Target, the GntR-family DNA-binding transcriptional regulator YhcF from Actinomycetes (possibly a single domain): MRFVVDPARAEPLHEQIARQVRAAFEAGELRQGERLPPARELADALDVNMHTVLRGYQSLRDLGLVELRRGAGARIRTDARPVGVRLHELVDELRAEGARLGVSRADLARMVAGAEPPRP

Starting design, an 86-residue minibinder: MESIEELFEKAIDAFEKGDLDAYKELAEEIKERLKKEGKKTAREILEYLDEKYEGDELAYMVAFEIIQDDYEEEFEEYFREKRRRR

Here is the predicted structure of the unmutated complex.
Amino acid sequence: MRFVVDPARAEPLHEQIARQVRAAFEAGELRQGERLPPARELADALDVNMHTVLRGYQSLRDLGLVELRRGAGARIRTDARPVGVRLHELVDELRAEGARLGVSRADLARMVAGAEPPRP
Amino acid sequence: MESIEELFEKAIDAFEKGDLDAYKELAEEIKERLKKEGKKTAREILEYLDEKYEGDELAYMVAFEIIQDDYEEEFEEYFREKRRRR
Repeated sequence: MRFVVDPARAEPLHEQIARQVRAAFEAGELRQGERLPPARELADALDVNMHTVLRGYQSLRDLGLVELRRGAGARIRTDARPVGVRLHELVDELRAEGARLGVSRADLARMVAGAEPPRP
Repeated sequence: MESIEELFEKAIDAFEKGDLDAYKELAEEIKERLKKEGKKTAREILEYLDEKYEGDELAYMVAFEIIQDDYEEEFEEYFREKRRRR
């Protein structure tokens, strides 16, 4: 697994790092429970400030992909799932809630797309 | 009055547990101490982290969130120095 950053891109460096970790997990190159590189080591390898790497790791923690524990560093959560699986679960939950509230699947689709639902 | 290190320890613990209300209160207390004591205290926190928490990304992340907004230059200089020496 290899990380690179490009300061000339519009995407902030910490987002470039987070994106590559997500992609590696989706591709199976990083597994559940696997440790990420220590932030100081990755920062040295990429020639970036350590706080840039930590911001990337924080973004991954906020998404539920990575956990940080005192003294244990950063690792892929053991309950992390590929985005496609998680997305399908969220869609199922949305459909169930819509059924409870009387909102049709068509209306749910419009809400996801950013349109206001039609009013009867 | 608690030391800055004791407040920081509590903030790390609250952040780890996901207790956002406690974390925000502790973070504000630390920021108020920094306003009174300035750059010297920001640097002392960073040195404390290196001495006690080397390799603890959670502790560094908490420090960055609390101190960086007001002392970004000190953060940048400190870690630049550490990179060049190591």

The target site includes a helical surface bearing Met50, His51, Leu54, Arg55, Gln58 and Arg61. It is flanked by Ala39, Arg40, Asp47 and Asn49, and by the strand and loop carrying Leu68, Arg69 and Arg70. The starting binder lays helix 4 across this surface, with helix 5 beside target Met50 and helix 1 near target Arg70. All structures and binding effects here are computed estimates that await experimental confirmation.

## Variant 1

With alanine in place of Asp56, phenylalanine in place of Leu58 and tryptophan in place of Phe64, the binder's hold is predicted to loosen. The original side chains lie against target Arg70, Leu68 and His51, respectively. The variant has no reliable pose, so the cause cannot be traced, and the starting design remains the current lead.

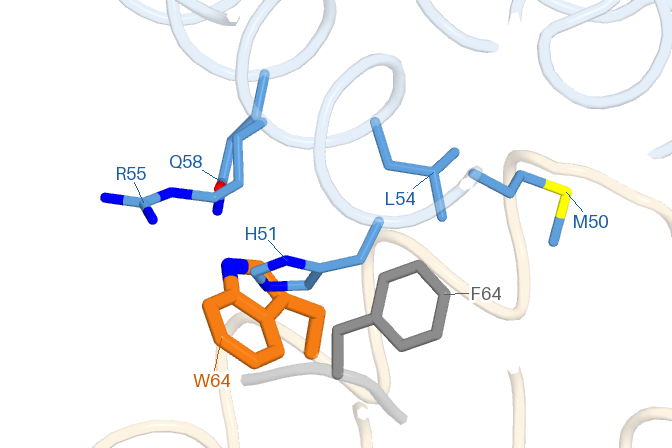
Tryptophan in place of Phe64 near target His51 and Arg55, with the old side chain gray, the new one orange and target residues blue. The close-ups each come from a single predicted structure, whose polar contacts are dashed; a bond that most other predictions lack is treated as absent in the text.

## Variant 2

According to the model, tyrosine in place of Met61, tryptophan in place of Phe64 and aspartate in place of Glu76 likely enhance binding greatly. In helix 4, Tyr61 keeps methionine's contact with target Gln58 and trades Leu68 for Leu54 and Arg55. Trp64 extends from target His51 to Arg55. In helix 5, Asp76 rests against target Asn49, giving up glutamate's hydrogen bond to it and its contact with His51.

Broad rings plausibly cover the leucine and the arginine's aliphatic stem well, although no substitution is isolated. All three are carried into the current lead.

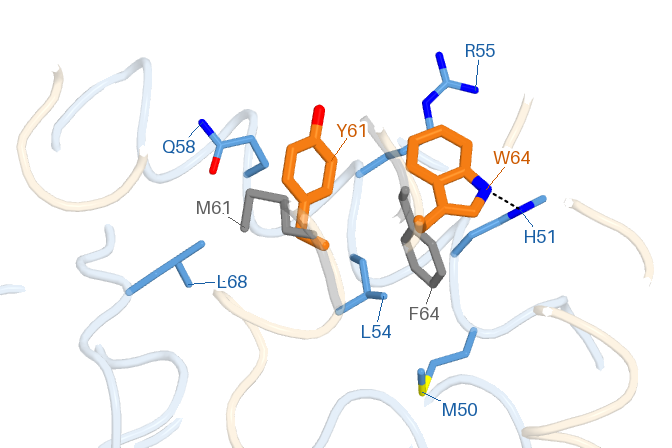
Tyrosine in place of Met61 and tryptophan in place of Phe64, with target His51, Leu54, Arg55 and Gln58.

## Variant 3

Consider glutamate in place of Leu20, methionine in place of Leu58 and leucine in place of Glu72. Together they hurt predicted binding. Position 20 makes no lasting target contact with either side chain. Met58 adds target Arg70 to Leu68, but Leu72 only grazes target His51, where glutamate packed, and binder Phe15 leaves target Gln58. These losses may outweigh the gain, and the current lead stands.

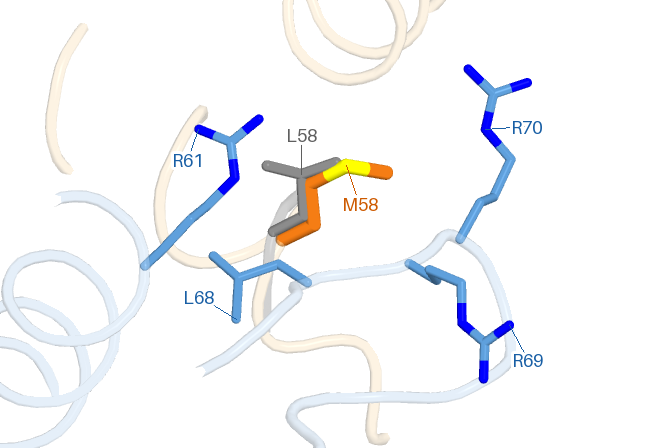
Methionine in place of Leu58, with target Leu68 and Arg70.

## Variant 4

Lysine in place of Gly18, glutamate in place of Leu20 and glutamine in place of Glu65 appear to leave predicted binding about the same. None of the original residues steadily contacts the target, nor do Glu20 and Gln65. Lys18 brings a positive charge near target Arg61, perhaps offset by new packing of binder Glu57 on target Ala74 and binder Leu58 on target Arg69. The substitutions are not kept.

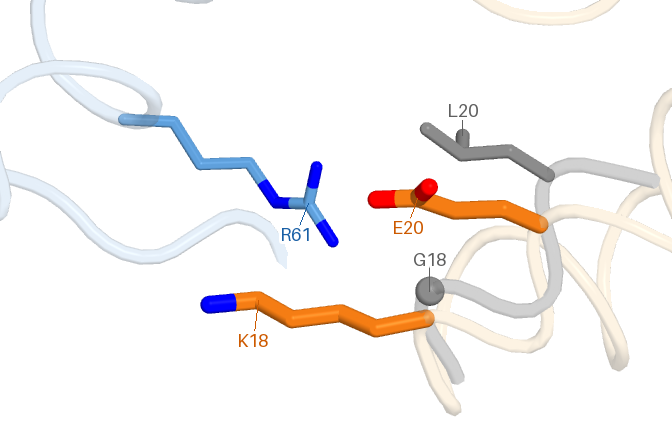
Lysine in place of Gly18 and glutamate in place of Leu20, with target Arg61.

## Variant 5

The variant with serine in place of Asp13, methionine in place of Leu58 and lysine in place of Phe75 is expected to bind far less tightly than the current lead. No dependable pose emerges, and it is set aside. Serine cannot form Asp13's salt bridge with target Arg70, and lysine puts a charge where Phe75 covers target Met50, His51 and Leu54. Either could contribute, as could replacing the leucine against target Leu68.

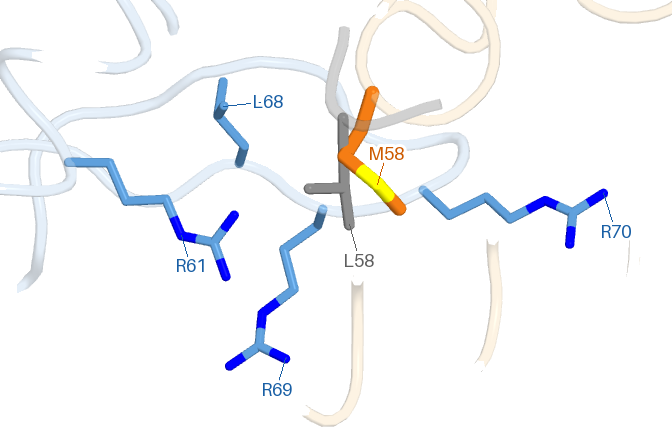
Methionine in place of Leu58, with target Arg61, Leu68, Arg69 and Arg70.

## Variant 6

Computed binding is much weaker with phenylalanine in place of Ile12, aspartate in place of Gly55 and glutamate in place of Asp76. In the current lead, which is retained, Ile12 meets target Arg70, loop residue Gly55 brushes target Gly73, and Asp76 meets target Asn49. Each replacement is larger, so crowding is conceivable, but the pose is too uncertain to show it.

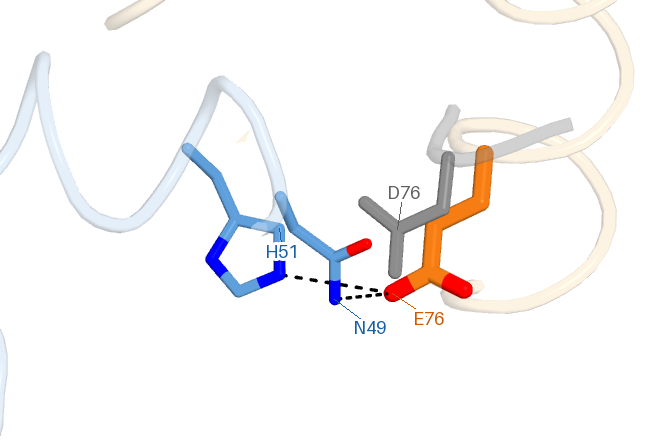
Glutamate in place of Asp76, with target Asn49 and His51.

## Variant 7

With aspartate in place of Glu16, proline in place of Glu54 and aspartate in place of Glu57, the modelled hold on the target tightens. Asp16 stays against target Arg70 but loses glutamate's salt bridge and backbone hydrogen bond, while binder Asp56 gains a salt bridge to that arginine. Asp57 keeps the hydrogen bond to the backbone of target Ala39 and the packing on Ala39 and Leu54, losing contact with target Tyr57.

Position 54 stays off the interface, though proline may stiffen the loop before helix 4. Other contacts also lapse, including binder Tyr60's hydrogen bond to target Arg40, so the contacts only partly explain the gain. This variant becomes the current lead.

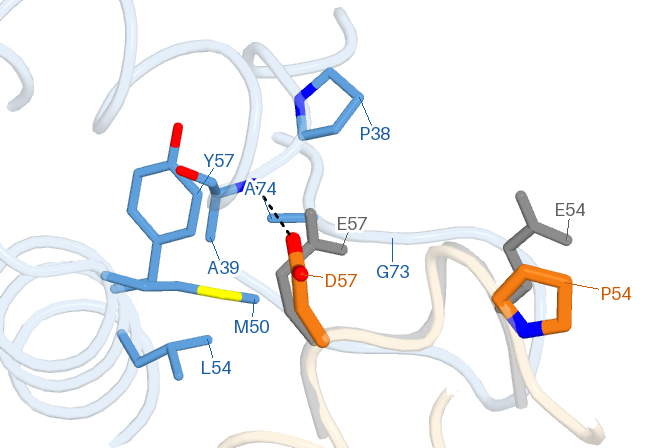
Aspartate in place of Glu57 and proline in place of Glu54, with target Ala39, Leu54 and Tyr57.

## Variant 8

By the model's account, threonine in place of Phe15, leucine in place of Phe75 and tyrosine in place of Phe79 likely diminish binding sharply. The original rings rest, in order, on target Gln58, on His51 and Leu54, and on Arg40 and Met50. Smaller side chains and an added hydroxyl may spoil this packing, but no credible pose is available to check. The current lead is unchanged.

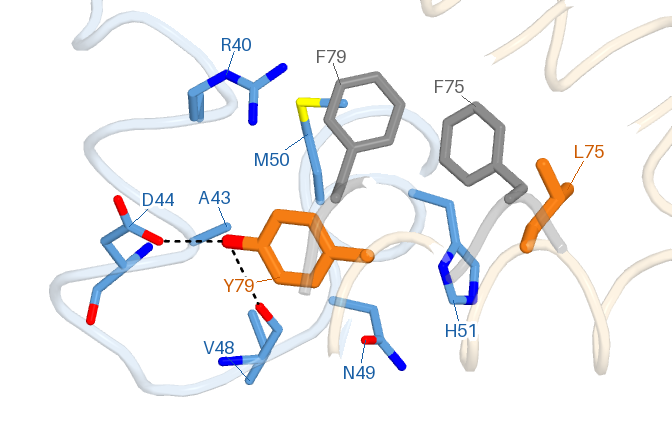
Tyrosine in place of Phe79 and leucine in place of Phe75, with target Arg40, Met50 and His51.

## Variant 9

Take phenylalanine in place of Leu58, methionine in place of Phe79 and isoleucine in place of Lys82. They hurt predicted binding severely and are discarded. Phe58 adds target Arg69 to Leu68 and Arg70. Met79 keeps target Met50 but loses Arg40, which Ile82 now contacts more fully than lysine did. Binder Asp56 loses its packing and salt bridge with target Arg70, possibly because the nearby ring disturbs that loop.

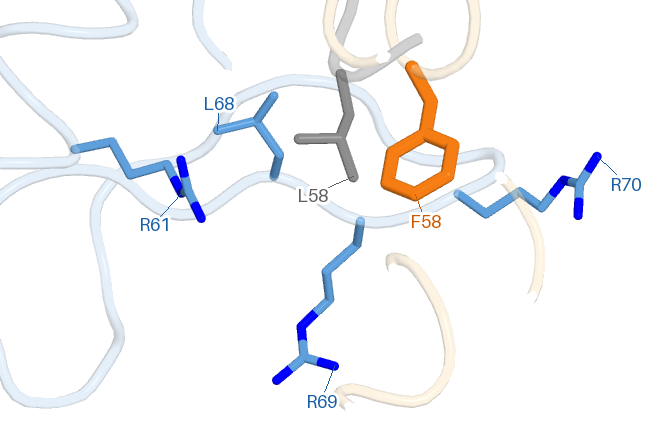
Phenylalanine in place of Leu58, with target Leu68, Arg69 and Arg70.

## Variant 10

Methionine in place of Phe15, phenylalanine in place of Leu58 and tryptophan in place of Tyr60 appear to impair modelled binding greatly. Met15 leaves target Gln58 and only skims Arg61, while Trp60 keeps target Met50 but loses Leu54. Phe58 again reaches target Arg69, and binder Asp56 again parts from target Arg70. The recurrence suggests that a ring at position 58 costs a useful salt bridge. The current lead stays.

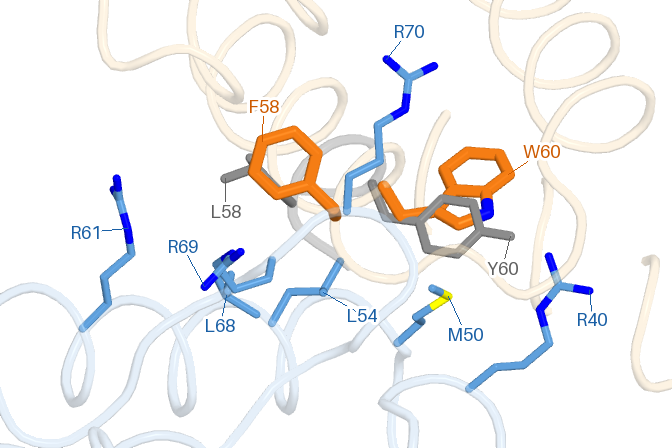
Phenylalanine in place of Leu58 and tryptophan in place of Tyr60, with target Met50, Leu54, Arg69 and Arg70.

## Variant 11

The variant with glutamate in place of Asp16, threonine in place of Asp56 and histidine in place of Asp76 should, by prediction, bind far less tightly than the current lead. Its pose is unresolved, and it is dropped. In the current lead, Asp16 touches target Arg70, Asp56 pairs with that arginine and hydrogen-bonds to the target Gly71 backbone, and Asp76 hydrogen-bonds to target His51. Losing the carboxylates at positions 56 and 76 is a plausible cause.

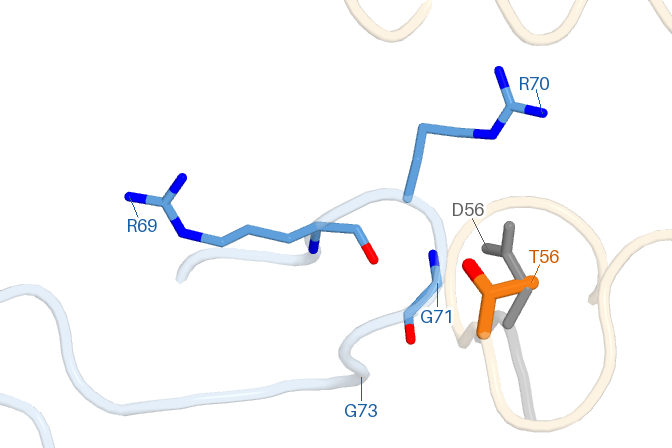
Threonine in place of Asp56 near target Arg70 and Gly71, with the variant laid onto the earlier design's pose.

## Variant 12

Predicted binding is much weaker with leucine in place of Phe15, valine in place of Asp16 and glutamate in place of Asp57. Leu15 exchanges packing on target Gln58 for a backbone hydrogen bond to target Arg61. Val16 leaves target Arg70 and scarcely reaches Arg61. Glu57 keeps aspartate's contacts and adds target Gly73, so the loss may lie mainly in helix 1. None is carried forward.

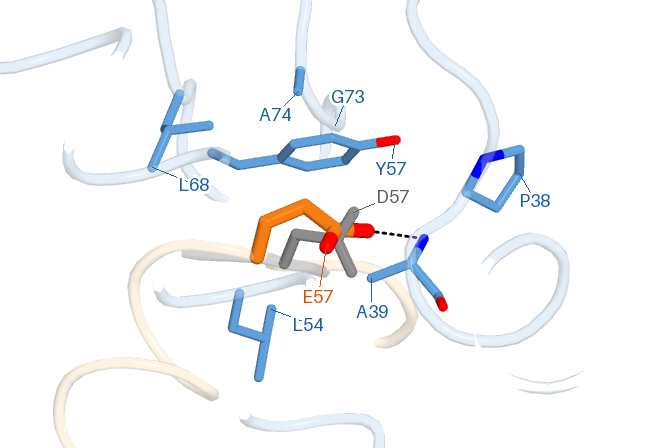
Glutamate in place of Asp57, with target Ala39, Leu54 and Gly73.

## Variant 13

With glutamate in place of Asp56, valine in place of Glu72 and glutamate in place of Tyr78, the computed hold loosens markedly. No trustworthy pose results, and the current lead is kept. Glu72 and Tyr78 only graze target His51 and Arg40, respectively, whereas Asp56 engages target Arg70 and Gly71 closely. Glutamate preserves its charge, hinting that length matters there too, although the other substitutions may contribute.

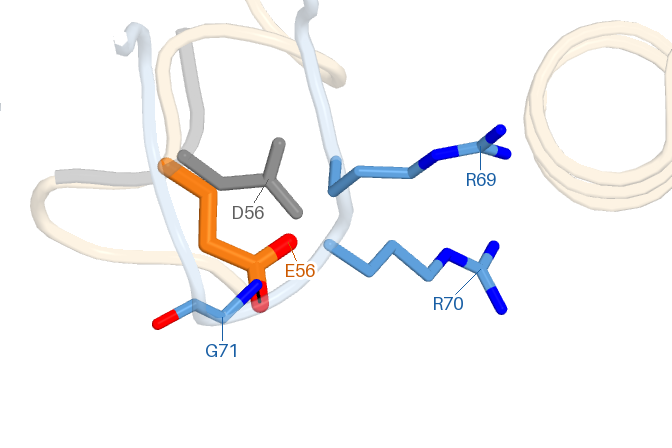
Glutamate in place of Asp56, with target Arg69, Arg70 and Gly71.

## Variant 14

The model indicates that glutamate in place of Ile12, leucine in place of Phe15 and glutamine in place of Asp56 likely diminish binding substantially. Ile12 and Phe15 had rested on target Arg70 and Gln58, respectively, and neutral glutamine cannot reproduce Asp56's salt bridge with that arginine. Without a reliable pose these effects cannot be separated, and the variant is not adopted.

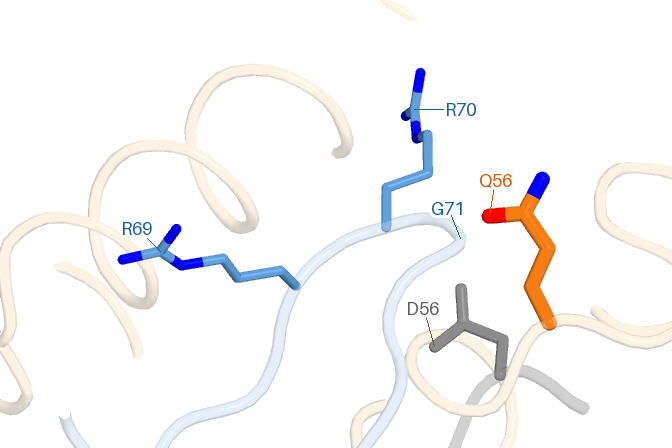
Glutamine in place of Asp56, with target Arg69, Arg70 and Gly71.

## Variant 15

Consider glutamate in place of Asp16, glutamate in place of Tyr53 and proline in place of Asp57. They are predicted to hurt binding greatly, leaving no well-defined pose. In the current lead, which stands, Asp16 lies against target Arg70 and Tyr53 just brushes it. Proline lacks both a carboxylate and a backbone NH, so it probably forfeits Asp57's hydrogen bond to target Ala39.

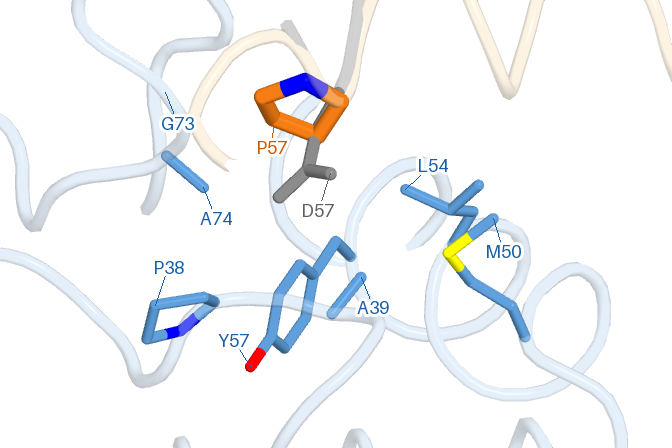
Proline in place of Asp57, with target Pro38, Ala39 and Leu54.

## Variant 16

Lysine in place of Gly18, glutamine in place of Glu65 and leucine in place of Glu72 appear to improve predicted binding. Leu72 packs against target His51, which glutamate only grazed. Gln65 newly brushes target Gln58, and Lys18 sits near the like-charged target Arg69. Binder Asp16 gains a hydrogen bond to the target Arg70 backbone, while binder Asp56 loses its hydrogen bond to target Gly71 but keeps its salt bridge.

Leucine's nonpolar surface may suit the histidine ring. However, these substitutions appeared in variants 3 and 4 without overall benefit, so their value seems to depend on context. All three are kept.

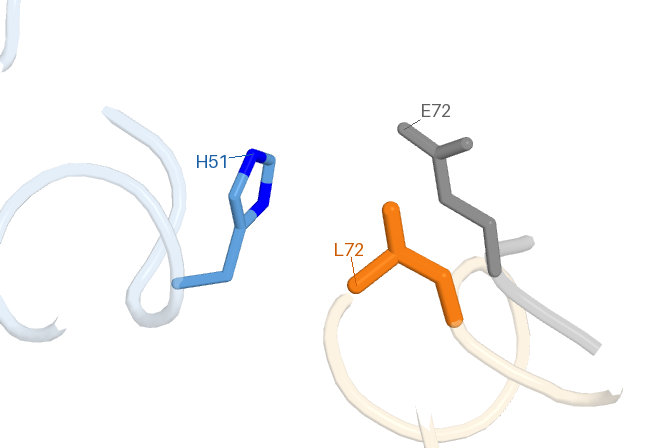
Leucine in place of Glu72, with target His51.

## The resulting design

The best design overall is variant 16, which combines its own substitutions with those of variants 2 and 7. It has a confidently modelled interface and is predicted to bind far better than the starting design.

Final sequence: MESIEELFEKAIDAFDKKDLDAYKELAEEIKERLKKEGKKTAREILEYLDEKYPGDDLAYYVAWQIIQDDYLEEFDEYFREKRRRR

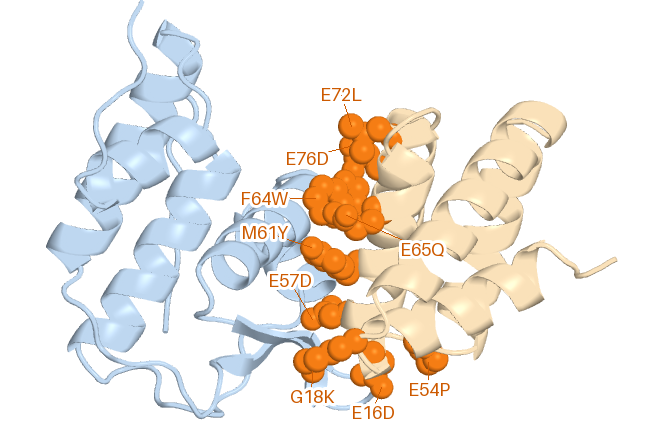
The final complex, with the target pale blue, the binder pale orange and side chains that differ from the start as orange spheres.

## What the predictions favor

The predictions favor aromatic binder side chains across the target's helical surface: Tyr60 on Met50, Tyr61 on Leu54, Gln58 and Leu68, and Trp64 on His51, Leu54, Arg55 and Gln58. Binder Phe75 and Phe79 extend this cover around target Met50, with Leu72 against target His51 and Phe15 against target Arg61.

At the edges they favor short acidic side chains. Binder Asp16, Asp50 and Asp56 pair with target Arg69, Arg40 and Arg70, respectively, while binder Asp57 and Asp76 hydrogen-bond to target Ala39 and His51. Binder Arg83 complements target Asp44 and Asp47.

They disfavor replacing binder Asp56, Phe15, Phe75 or Phe79, and exchanging binder Leu58 for methionine or phenylalanine, even where this adds contacts. Because substitutions were always made in groups, these preferences are inferences about combinations.